Designing a minibinder against a bacterial VOC domain-containing protein

A tryptophan, presenting its broad aromatic ring from a beta strand, is the most distinctive residue at this site on the target, a bacterial VOC domain-containing protein. The binder is a 73-residue miniprotein. All structures and binding outcomes here are predicted by computation, and none is measured.

Target sequence: MSVTGKIRGLQHVGLVVPDVSAATEFFVSGLGAEPLFSVGPIEVDDERAERYDVKPGCTLVSLAMLRIADGPNLELIQFETDTGDPTPPRNDQAGGHHLAFQVDDIDETARQLLKAGASRCGTPANVLGGPFDGLGWHYLRTPWGSYVELVAIPDDGIGFERGGSQRLFRP

Starting binder sequence: GEVKYYPLKVYLETDKQSAIVAILVRVETLADGSLIVTVPDAKADNDMPDEKLEDNSYKLVKKANKEIAEILA

Co-folded model of the target and the binder:
Amino acid sequence: MSVTGKIRGLQHVGLVVPDVSAATEFFVSGLGAEPLFSVGPIEVDDERAERYDVKPGCTLVSLAMLRIADGPNLELIQFETDTGDPTPPRNDQAGGHHLAFQVDDIDETARQLLKAGASRCGTPANVLGGPFDGLGWHYLRTPWGSYVELVAIPDDGIGFERGGSQRLFRP
Amino acid sequence: GEVKYYPLKVYLETDKQSAIVAILVRVETLADGSLIVTVPDAKADNDMPDEKLEDNSYKLVKKANKEIAEILA
Repeated sequence: MSVTGKIRGLQHVGLVVPDVSAATEFFVSGLGAEPLFSVGPIEVDDERAERYDVKPGCTLVSLAMLRIADGPNLELIQFETDTGDPTPPRNDQAGGHHLAFQVDDIDETARQLLKAGASRCGTPANVLGGPFDGLGWHYLRTPWGSYVELVAIPDDGIGFERGGSQRLFRP
Repeated sequence: GEVKYYPLKVYLETDKQSAIVAILVRVETLADGSLIVTVPDAKADNDMPDEKLEDNSYKLVKKANKEIAEILA
């Protein structure tokens, strides 16, 4: 069971967002996120700048910790910078990331995300045959340009799960 | 991978109305023989709004997936 230096799981994912309040509302209304706590503002002196690898003299405007269902926490962070504005990376660029959420109904959750301000990336897709038989997915873009992905797995599992005990999603 | 298109018709029922929906199904064959199924175009036979078709787009993909599985069986 136990191993030396064991990782116990993904504790949280951190996202720098342009507006923590707006991003919190997006995840609450779109995905049912639960706010746990928030802190800030905090001035970033030289010691803190080195510790976090951020620009000296900026301000950590707000940090909010959210919980989404049984998943790891989502940490939203807003910094004040004297130049806005690199466009967030596209989904194919290094440093671009997406968060994937297992859902019961892609259409219902997509409608909630659209209502919260997301936009669709193309159309949903499904796999027929092979180890991923039955897997469905759909990408959406958040109002600030990052990506979320909705993933659906049928009740009887996807292809590789039907012959064994390994599962792609471990709630 | 190789791509094929299948024009199909499926029944869509929503809370407000139902329609026969003409769908264009795109099927891409991957190297391992598995298929990626999408529906890039859909049109209802009645006045169902385009927004309602978009709101049910994964449901249409699942219906397409079932039809394709039967065709290729």

The binder's third strand pairs with the target's backbone at Asn126 and Leu128 and touches that tryptophan, Trp137. The binder's helix runs from target Asp107, Arg111 and Arg120 across Pro124 to Leu128. Each variant is built on and compared with the template, meaning the best design so far. Changes are always to the binder.

The first variant changes Asp32 to Met and ranks far lower. The loop aspartate only grazes target Pro131, yet with methionine the complex cannot be modelled reliably. So faint a contact does not explain the result, though aspartate may help shape the binder's own loop.

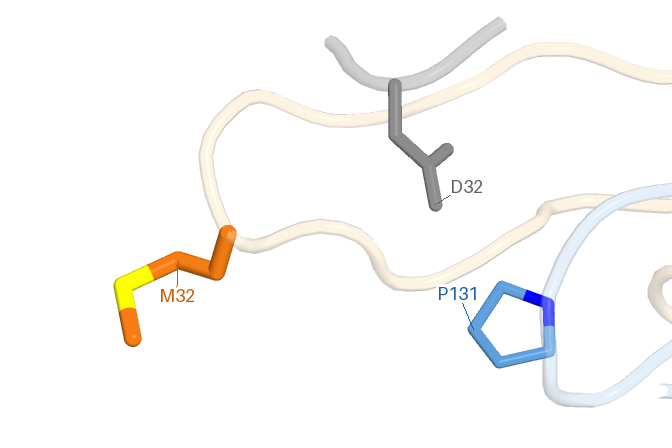
Asp32 to Met overlaid on the template's pose near target Pro131, with the old side chain gray, the new one orange and target residues blue. The close-ups each come from a single predicted structure, whose polar contacts are dashed; the text counts only contacts that most of the models share.

Changing Val61 to His underperforms badly in silico. From the helix, valine nestles against target Pro124, Ala125 and Asn126, while histidine yields no dependable pose. A larger, polar ring probably fits poorly so close to the target's strand.

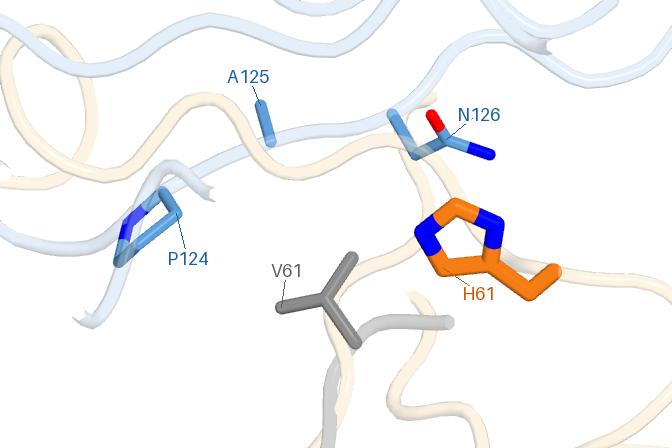
Val61 to His overlaid on the template's pose, with target Pro124, Ala125 and Asn126.

Asn65 to Ser is expected to enhance affinity. The helix asparagine hydrogen-bonds to target Asn126 and leans on both it and Leu128. Serine keeps the hydrogen bond and the Leu128 contact with less bulk. Binder Val37 now reaches Leu128 while Ala69 slips away from it, suggesting that the smaller residue lets the surfaces settle differently. Ser65 enters the template.

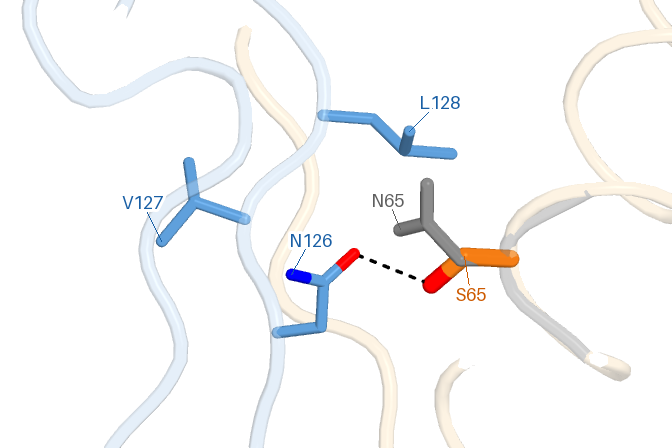
Asn65 to Ser, with target Asn126, Val127 and Leu128.

With Ile36 changed to Val, the design ranks about level. Both branched, nonpolar side chains rest against target Trp137 from the pairing strand, so isoleucine's extra carbon seems dispensable. The template keeps Ile36.

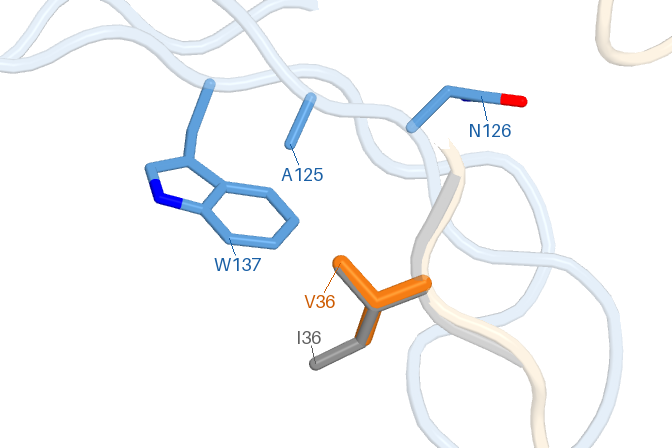
Ile36 to Val, with target Ala125, Asn126 and Trp137.

Lys9 to Arg leaves predicted affinity essentially unchanged and is not kept. The swap preserves a positive charge on the first strand, where neither residue makes lasting contact with the target.

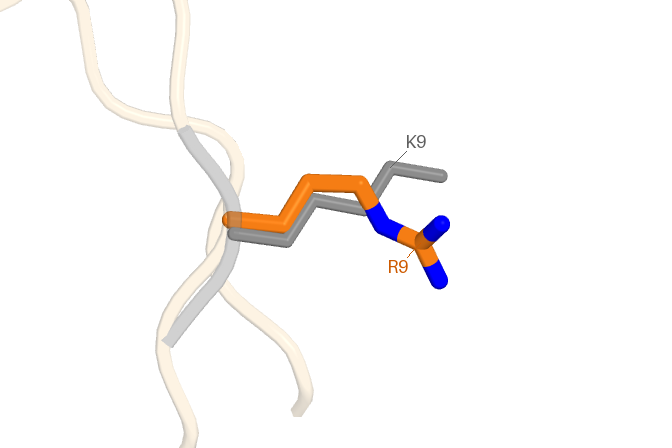
Lys9 to Arg, with no target residue near enough to show.

The variant changing Tyr58 to Trp ranks much lower. This helix tyrosine lies against target Ile106, Pro124 and Gly136, hydrogen-bonds to Asn126, and bonds to Asp107 through its backbone. With tryptophan, no trustworthy complex emerges. The likely trouble is a wider ring that also lacks tyrosine's hydroxyl.

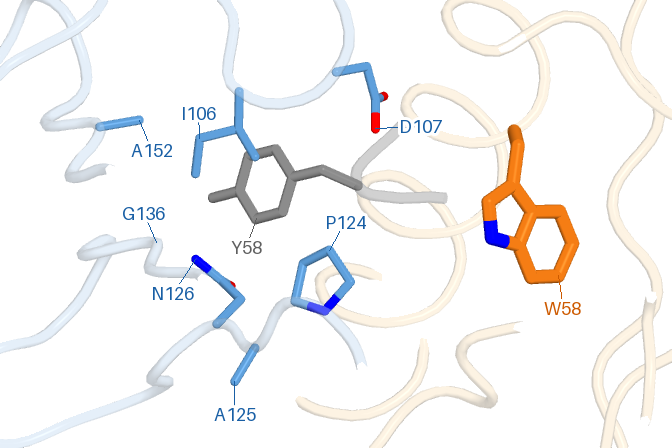
Tyr58 to Trp overlaid on the template's pose, with target residues including Ile106, Asp107, Pro124, Asn126 and Gly136.

Ser34 to Glu performs much like the template in silico. At the start of the pairing strand, serine touches target Gly129, whereas the longer glutamate touches Gly130. Binder Ser65 also picks up contact with Asn126. The glycine-rich loop appears to accommodate either residue, and Ser34 stays.

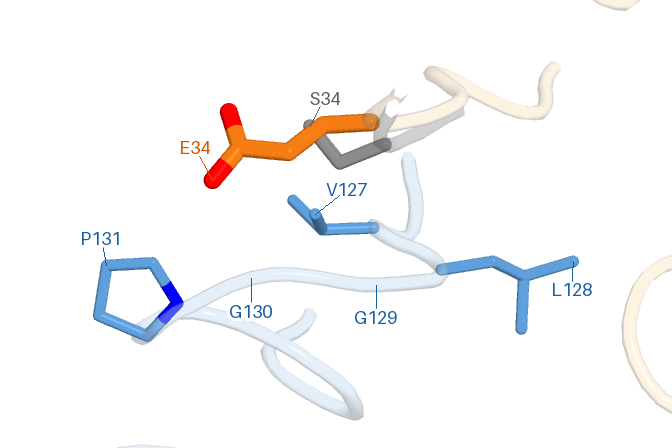
Ser34 to Glu, with the target segment from Val127 to Pro131.

Combining Val3 to Ile, Thr38 to Asp and Ser57 to Arg barely moves the ranking. Position 3 stays clear of the target. Asp38 retains threonine's contact with target Ala125 and adds a hydrogen bond to Thr123. Arg57, like serine, touches Pro124 and bonds to Asp107 through its backbone. The extra hydrogen bond brings no evident net gain, and the set is not adopted.

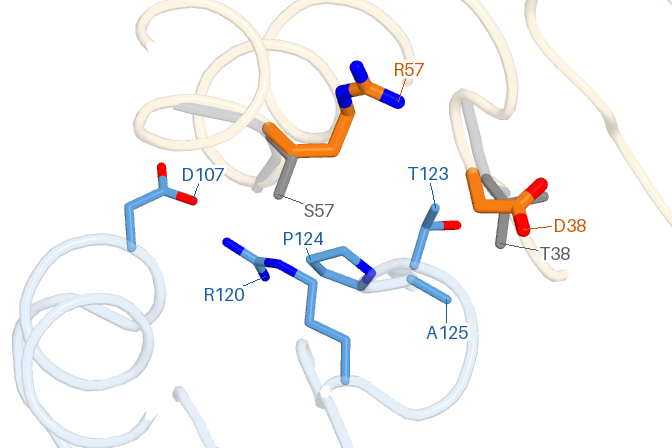
Ser57 to Arg and Thr38 to Asp, with target Asp107, Arg120, Thr123, Pro124 and Ala125.

For Glu51 to Asp, no real shift in affinity is expected. Neither acidic residue engages the target steadily from this helix position. Binder Val61 regains a contact with target Pro124 that the template has by now lost, but Glu51 is retained.

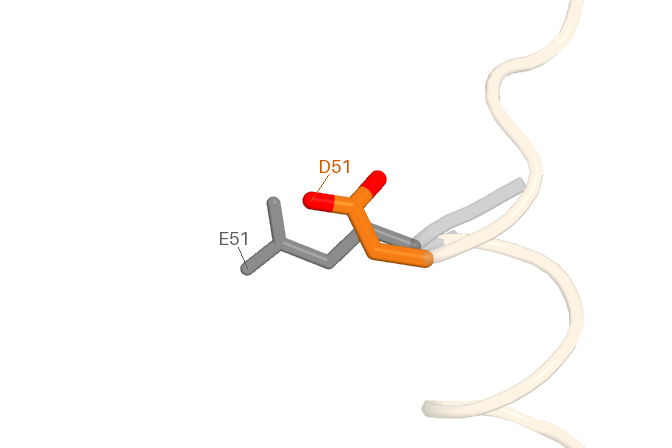
Glu51 to Asp, with no target residue within drawing range.

A variant with Glu54 to Gln, Tyr58 to Trp and Val61 to Met is expected to reduce affinity sharply. Gln54 loses the backbone hydrogen bond to target Arg120 and merely brushes it. Trp58 still meets Ile106 and Asp107 but gives up Pro124, Gly136 and the hydrogen bond to Asn126. Met61 touches Pro124 and Ala125 in place of Ala125 and Asn126. Trp58 is the leading suspect because it is damaging alone, although the others may contribute.

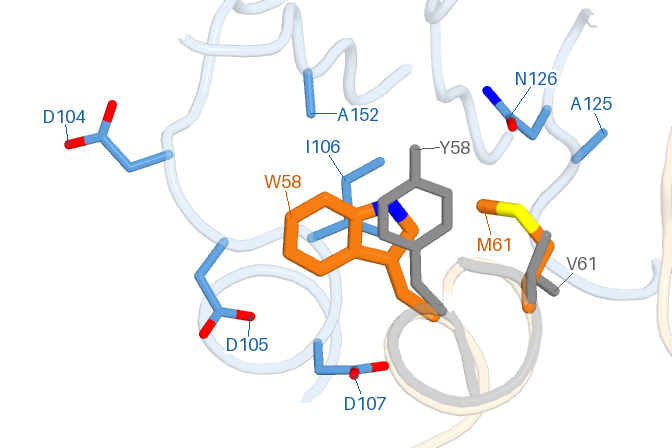
Tyr58 to Trp and Val61 to Met, with target residues including Ile106, Asp107, Ala125 and Asn126.

Ile36 to Gln, Val39 to Ala and Glu54 to Ile together rank far below the template. In the template, these positions respectively touch target Trp137, skim Thr123 and make a backbone bond to Arg120. The variant has no reliable placement. Putting polar glutamine against tryptophan could be costly, but the three effects cannot be separated.

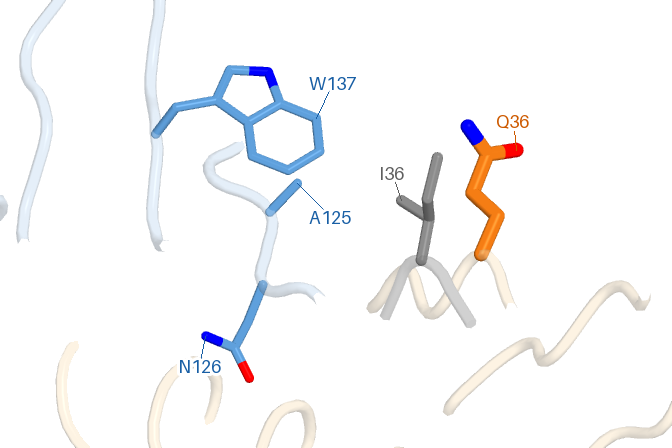
Ile36 to Gln overlaid on the template's pose, with target Ala125, Asn126 and Trp137.

Changing Ser34 to Ala, Leu35 to Ile and Glu54 to Asn underperforms heavily in silico. Ser34 normally meets target Gly129 and Glu54 bonds to Arg120, while Leu35 engages Leu128 through both backbone pairing and packing. With all three replaced, the binding mode is uncertain. Isoleucine branches nearer the backbone and might disturb the fit against Leu128, but it is not tested alone.

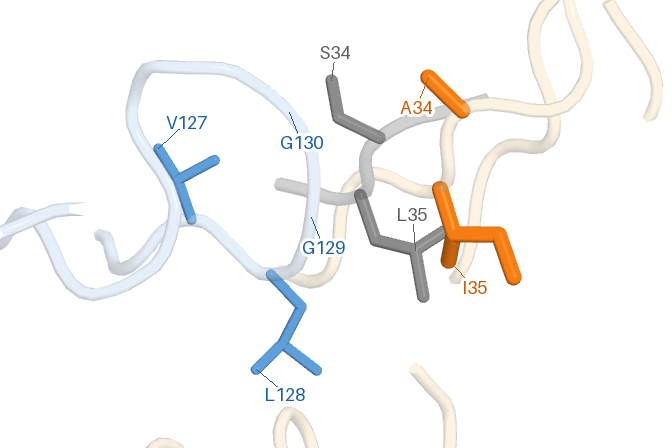
Leu35 to Ile and Ser34 to Ala overlaid on the template's pose, with target Val127, Leu128, Gly129 and Gly130.

The combination of Asp32 to Asn, Val39 to Arg and Asn56 to Leu ranks lower. Asn32 loses aspartate's faint contacts with target Gly130 and Pro131, and Leu56 skims only Asp107, where asparagine also skims Arg111. Arg39, in a loop, gains a backbone hydrogen bond to Thr123. Elsewhere, binder Ser34 trades packing against Gly129 for a hydrogen bond to its backbone, and binder Lys59 forms salt bridges with Asp105 and Asp107. These gains leave the decline unexplained, though both variants that replace Asp32 lose ground.

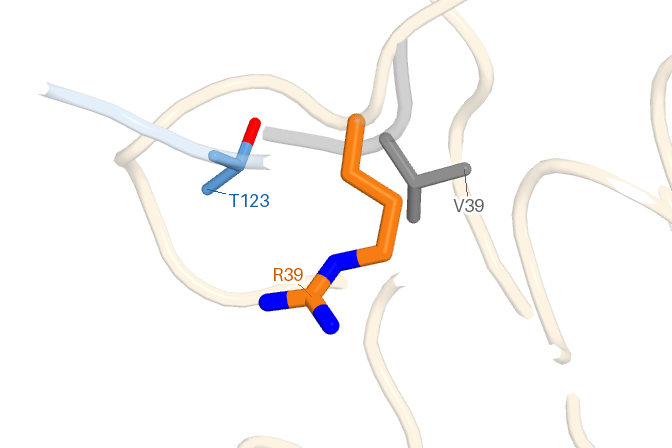
Val39 to Arg, with target Thr123.

Glu54 to Met, Ser57 to Arg and Ala69 to Lys jointly outperform the template in silico. Met54 preserves the backbone bond to target Arg120 and adds packing against Arg120 and Thr123. Arg57 makes the same contacts as serine. Lys69 settles against Leu128, which alanine hardly reaches. Methionine and lysine both have flexible, largely nonpolar stems, so added packing at each end of the helix's contact face is a plausible explanation, though no change is isolated. All three enter the template.

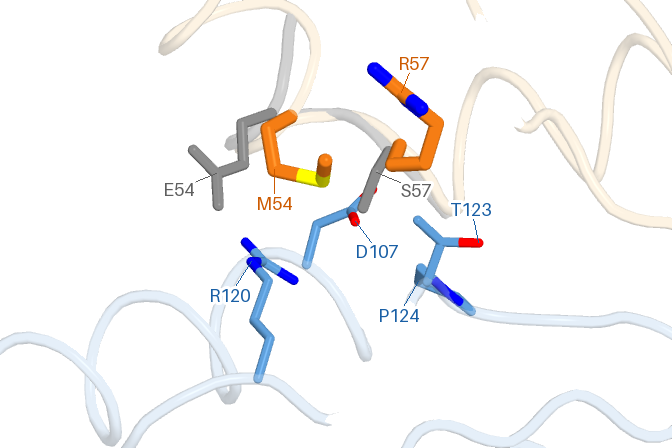
Ser57 to Arg and Glu54 to Met, with target Asp107, Arg120, Thr123 and Pro124.

With Ser34 to Asn, Leu35 to Phe and Arg57 to Gln, a large reduction in affinity is expected. Locally, little looks amiss: Asn34 keeps target Gly129 and adds a hydrogen bond to the Gly130 backbone, Phe35 still pairs with Leu128, and Gln57 holds Asp107 and Pro124. However, binder Met54 loses its contacts with Arg120 and Thr123. The changes may shift the binder enough to lift that end of the helix.

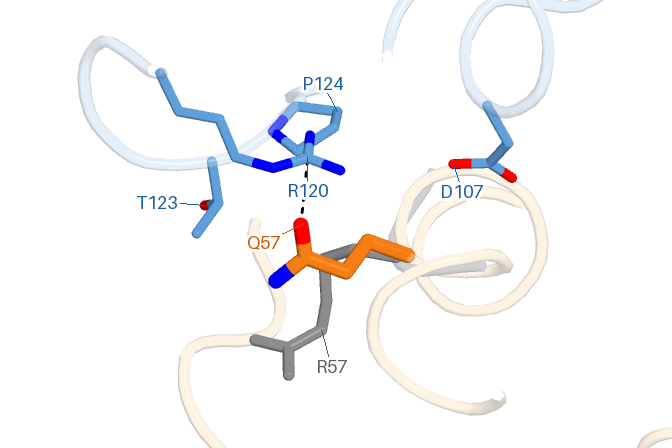
Arg57 to Gln, with target Asp107, Arg120, Thr123 and Pro124.

Val3 to Ile, Lys9 to Arg and Thr38 to Asp rank on a par with the template and are not carried forward. Positions 3 and 9 remain off the interface. Asp38 touches target Ala125 just as threonine does, this time without a hydrogen bond to Thr123.

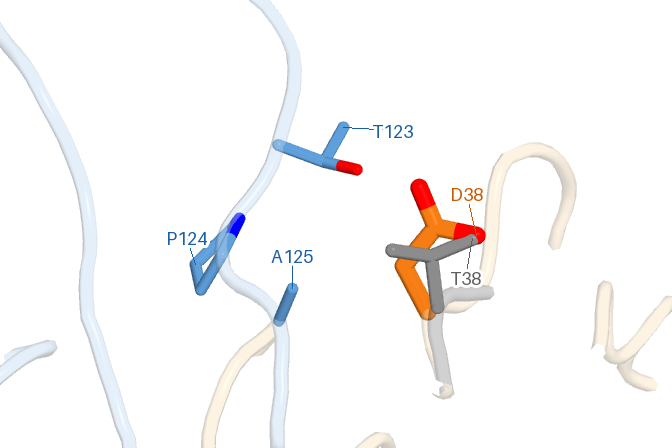
Thr38 to Asp, with target Thr123, Pro124 and Ala125.

The variant carrying Ser34 to Met, Asp55 to Leu and Asn56 to Tyr underperforms by a wide margin in silico. Met34 extends its reach from target Gly129 to Val127, Gly130 and Phe132. Leu55 keeps the packing and backbone bond with Arg111, and Tyr56 remains as marginal as asparagine. Binder Met54 again stops packing against Arg120 and Thr123. That loss, or removing a negative charge beside Arg111, could outweigh the broader contact at position 34.

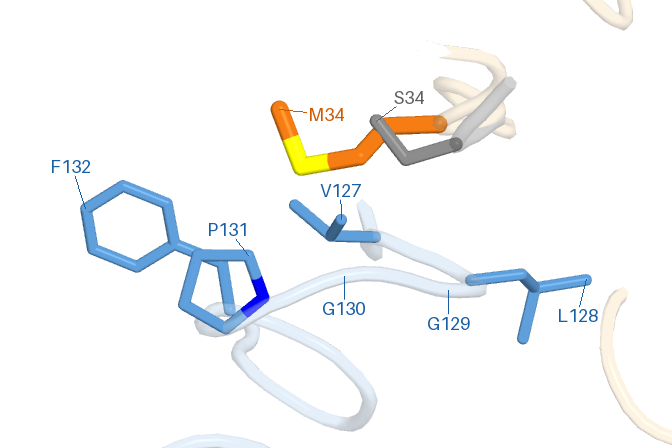
Ser34 to Met, with the target segment from Val127 to Phe132.

The best design overall carries Glu54 to Met, Ser57 to Arg, Asn65 to Ser and Ala69 to Lys. It ranks far higher than the starting binder, and its interface is predicted with confidence.

Final binder sequence: GEVKYYPLKVYLETDKQSAIVAILVRVETLADGSLIVTVPDAKADNDMPDEKLMDNRYKLVKKASKEIKEILA

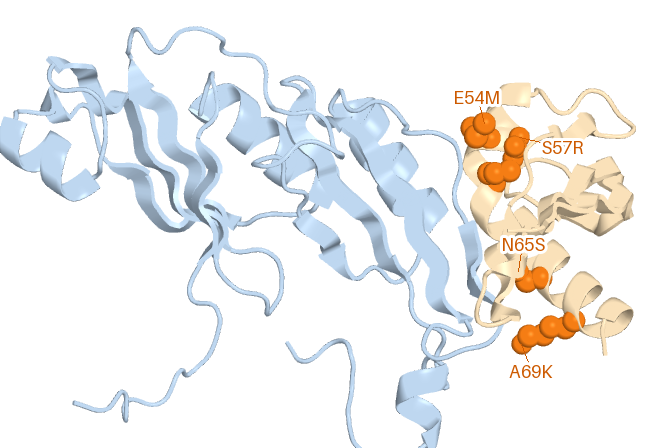
The whole final complex, with the target pale blue, the binder pale orange and the side chains that differ from the start shown as orange spheres.

The predictions favor a binder strand that pairs with target Asn126 and Leu128 through Leu35 and Val37, with a branched nonpolar residue, isoleucine or valine, at 36 against Trp137. On the helix, they favor tyrosine at 58, compact valine at 61 and a small hydrogen-bonding serine at 65, all meeting target Asn126. Binder Ile68 and Lys69 help cover Leu128. At the other end, the favored arrangement has Met54 against target Arg120 and Thr123, Asp55 beside Arg111, and the backbone of residues 57 to 59 bonded to Asp107.

Binder positions 3, 9, 38 and 51 appear tolerant of the changes tried, as does position 34 of glutamate. The predictions argue against tryptophan at 58, histidine at 61 and methionine in place of Asp32. More tentatively, since the evidence comes from combined changes, they discourage replacing Leu35, making position 36 polar, or adding contacts elsewhere at the expense of those made by Met54.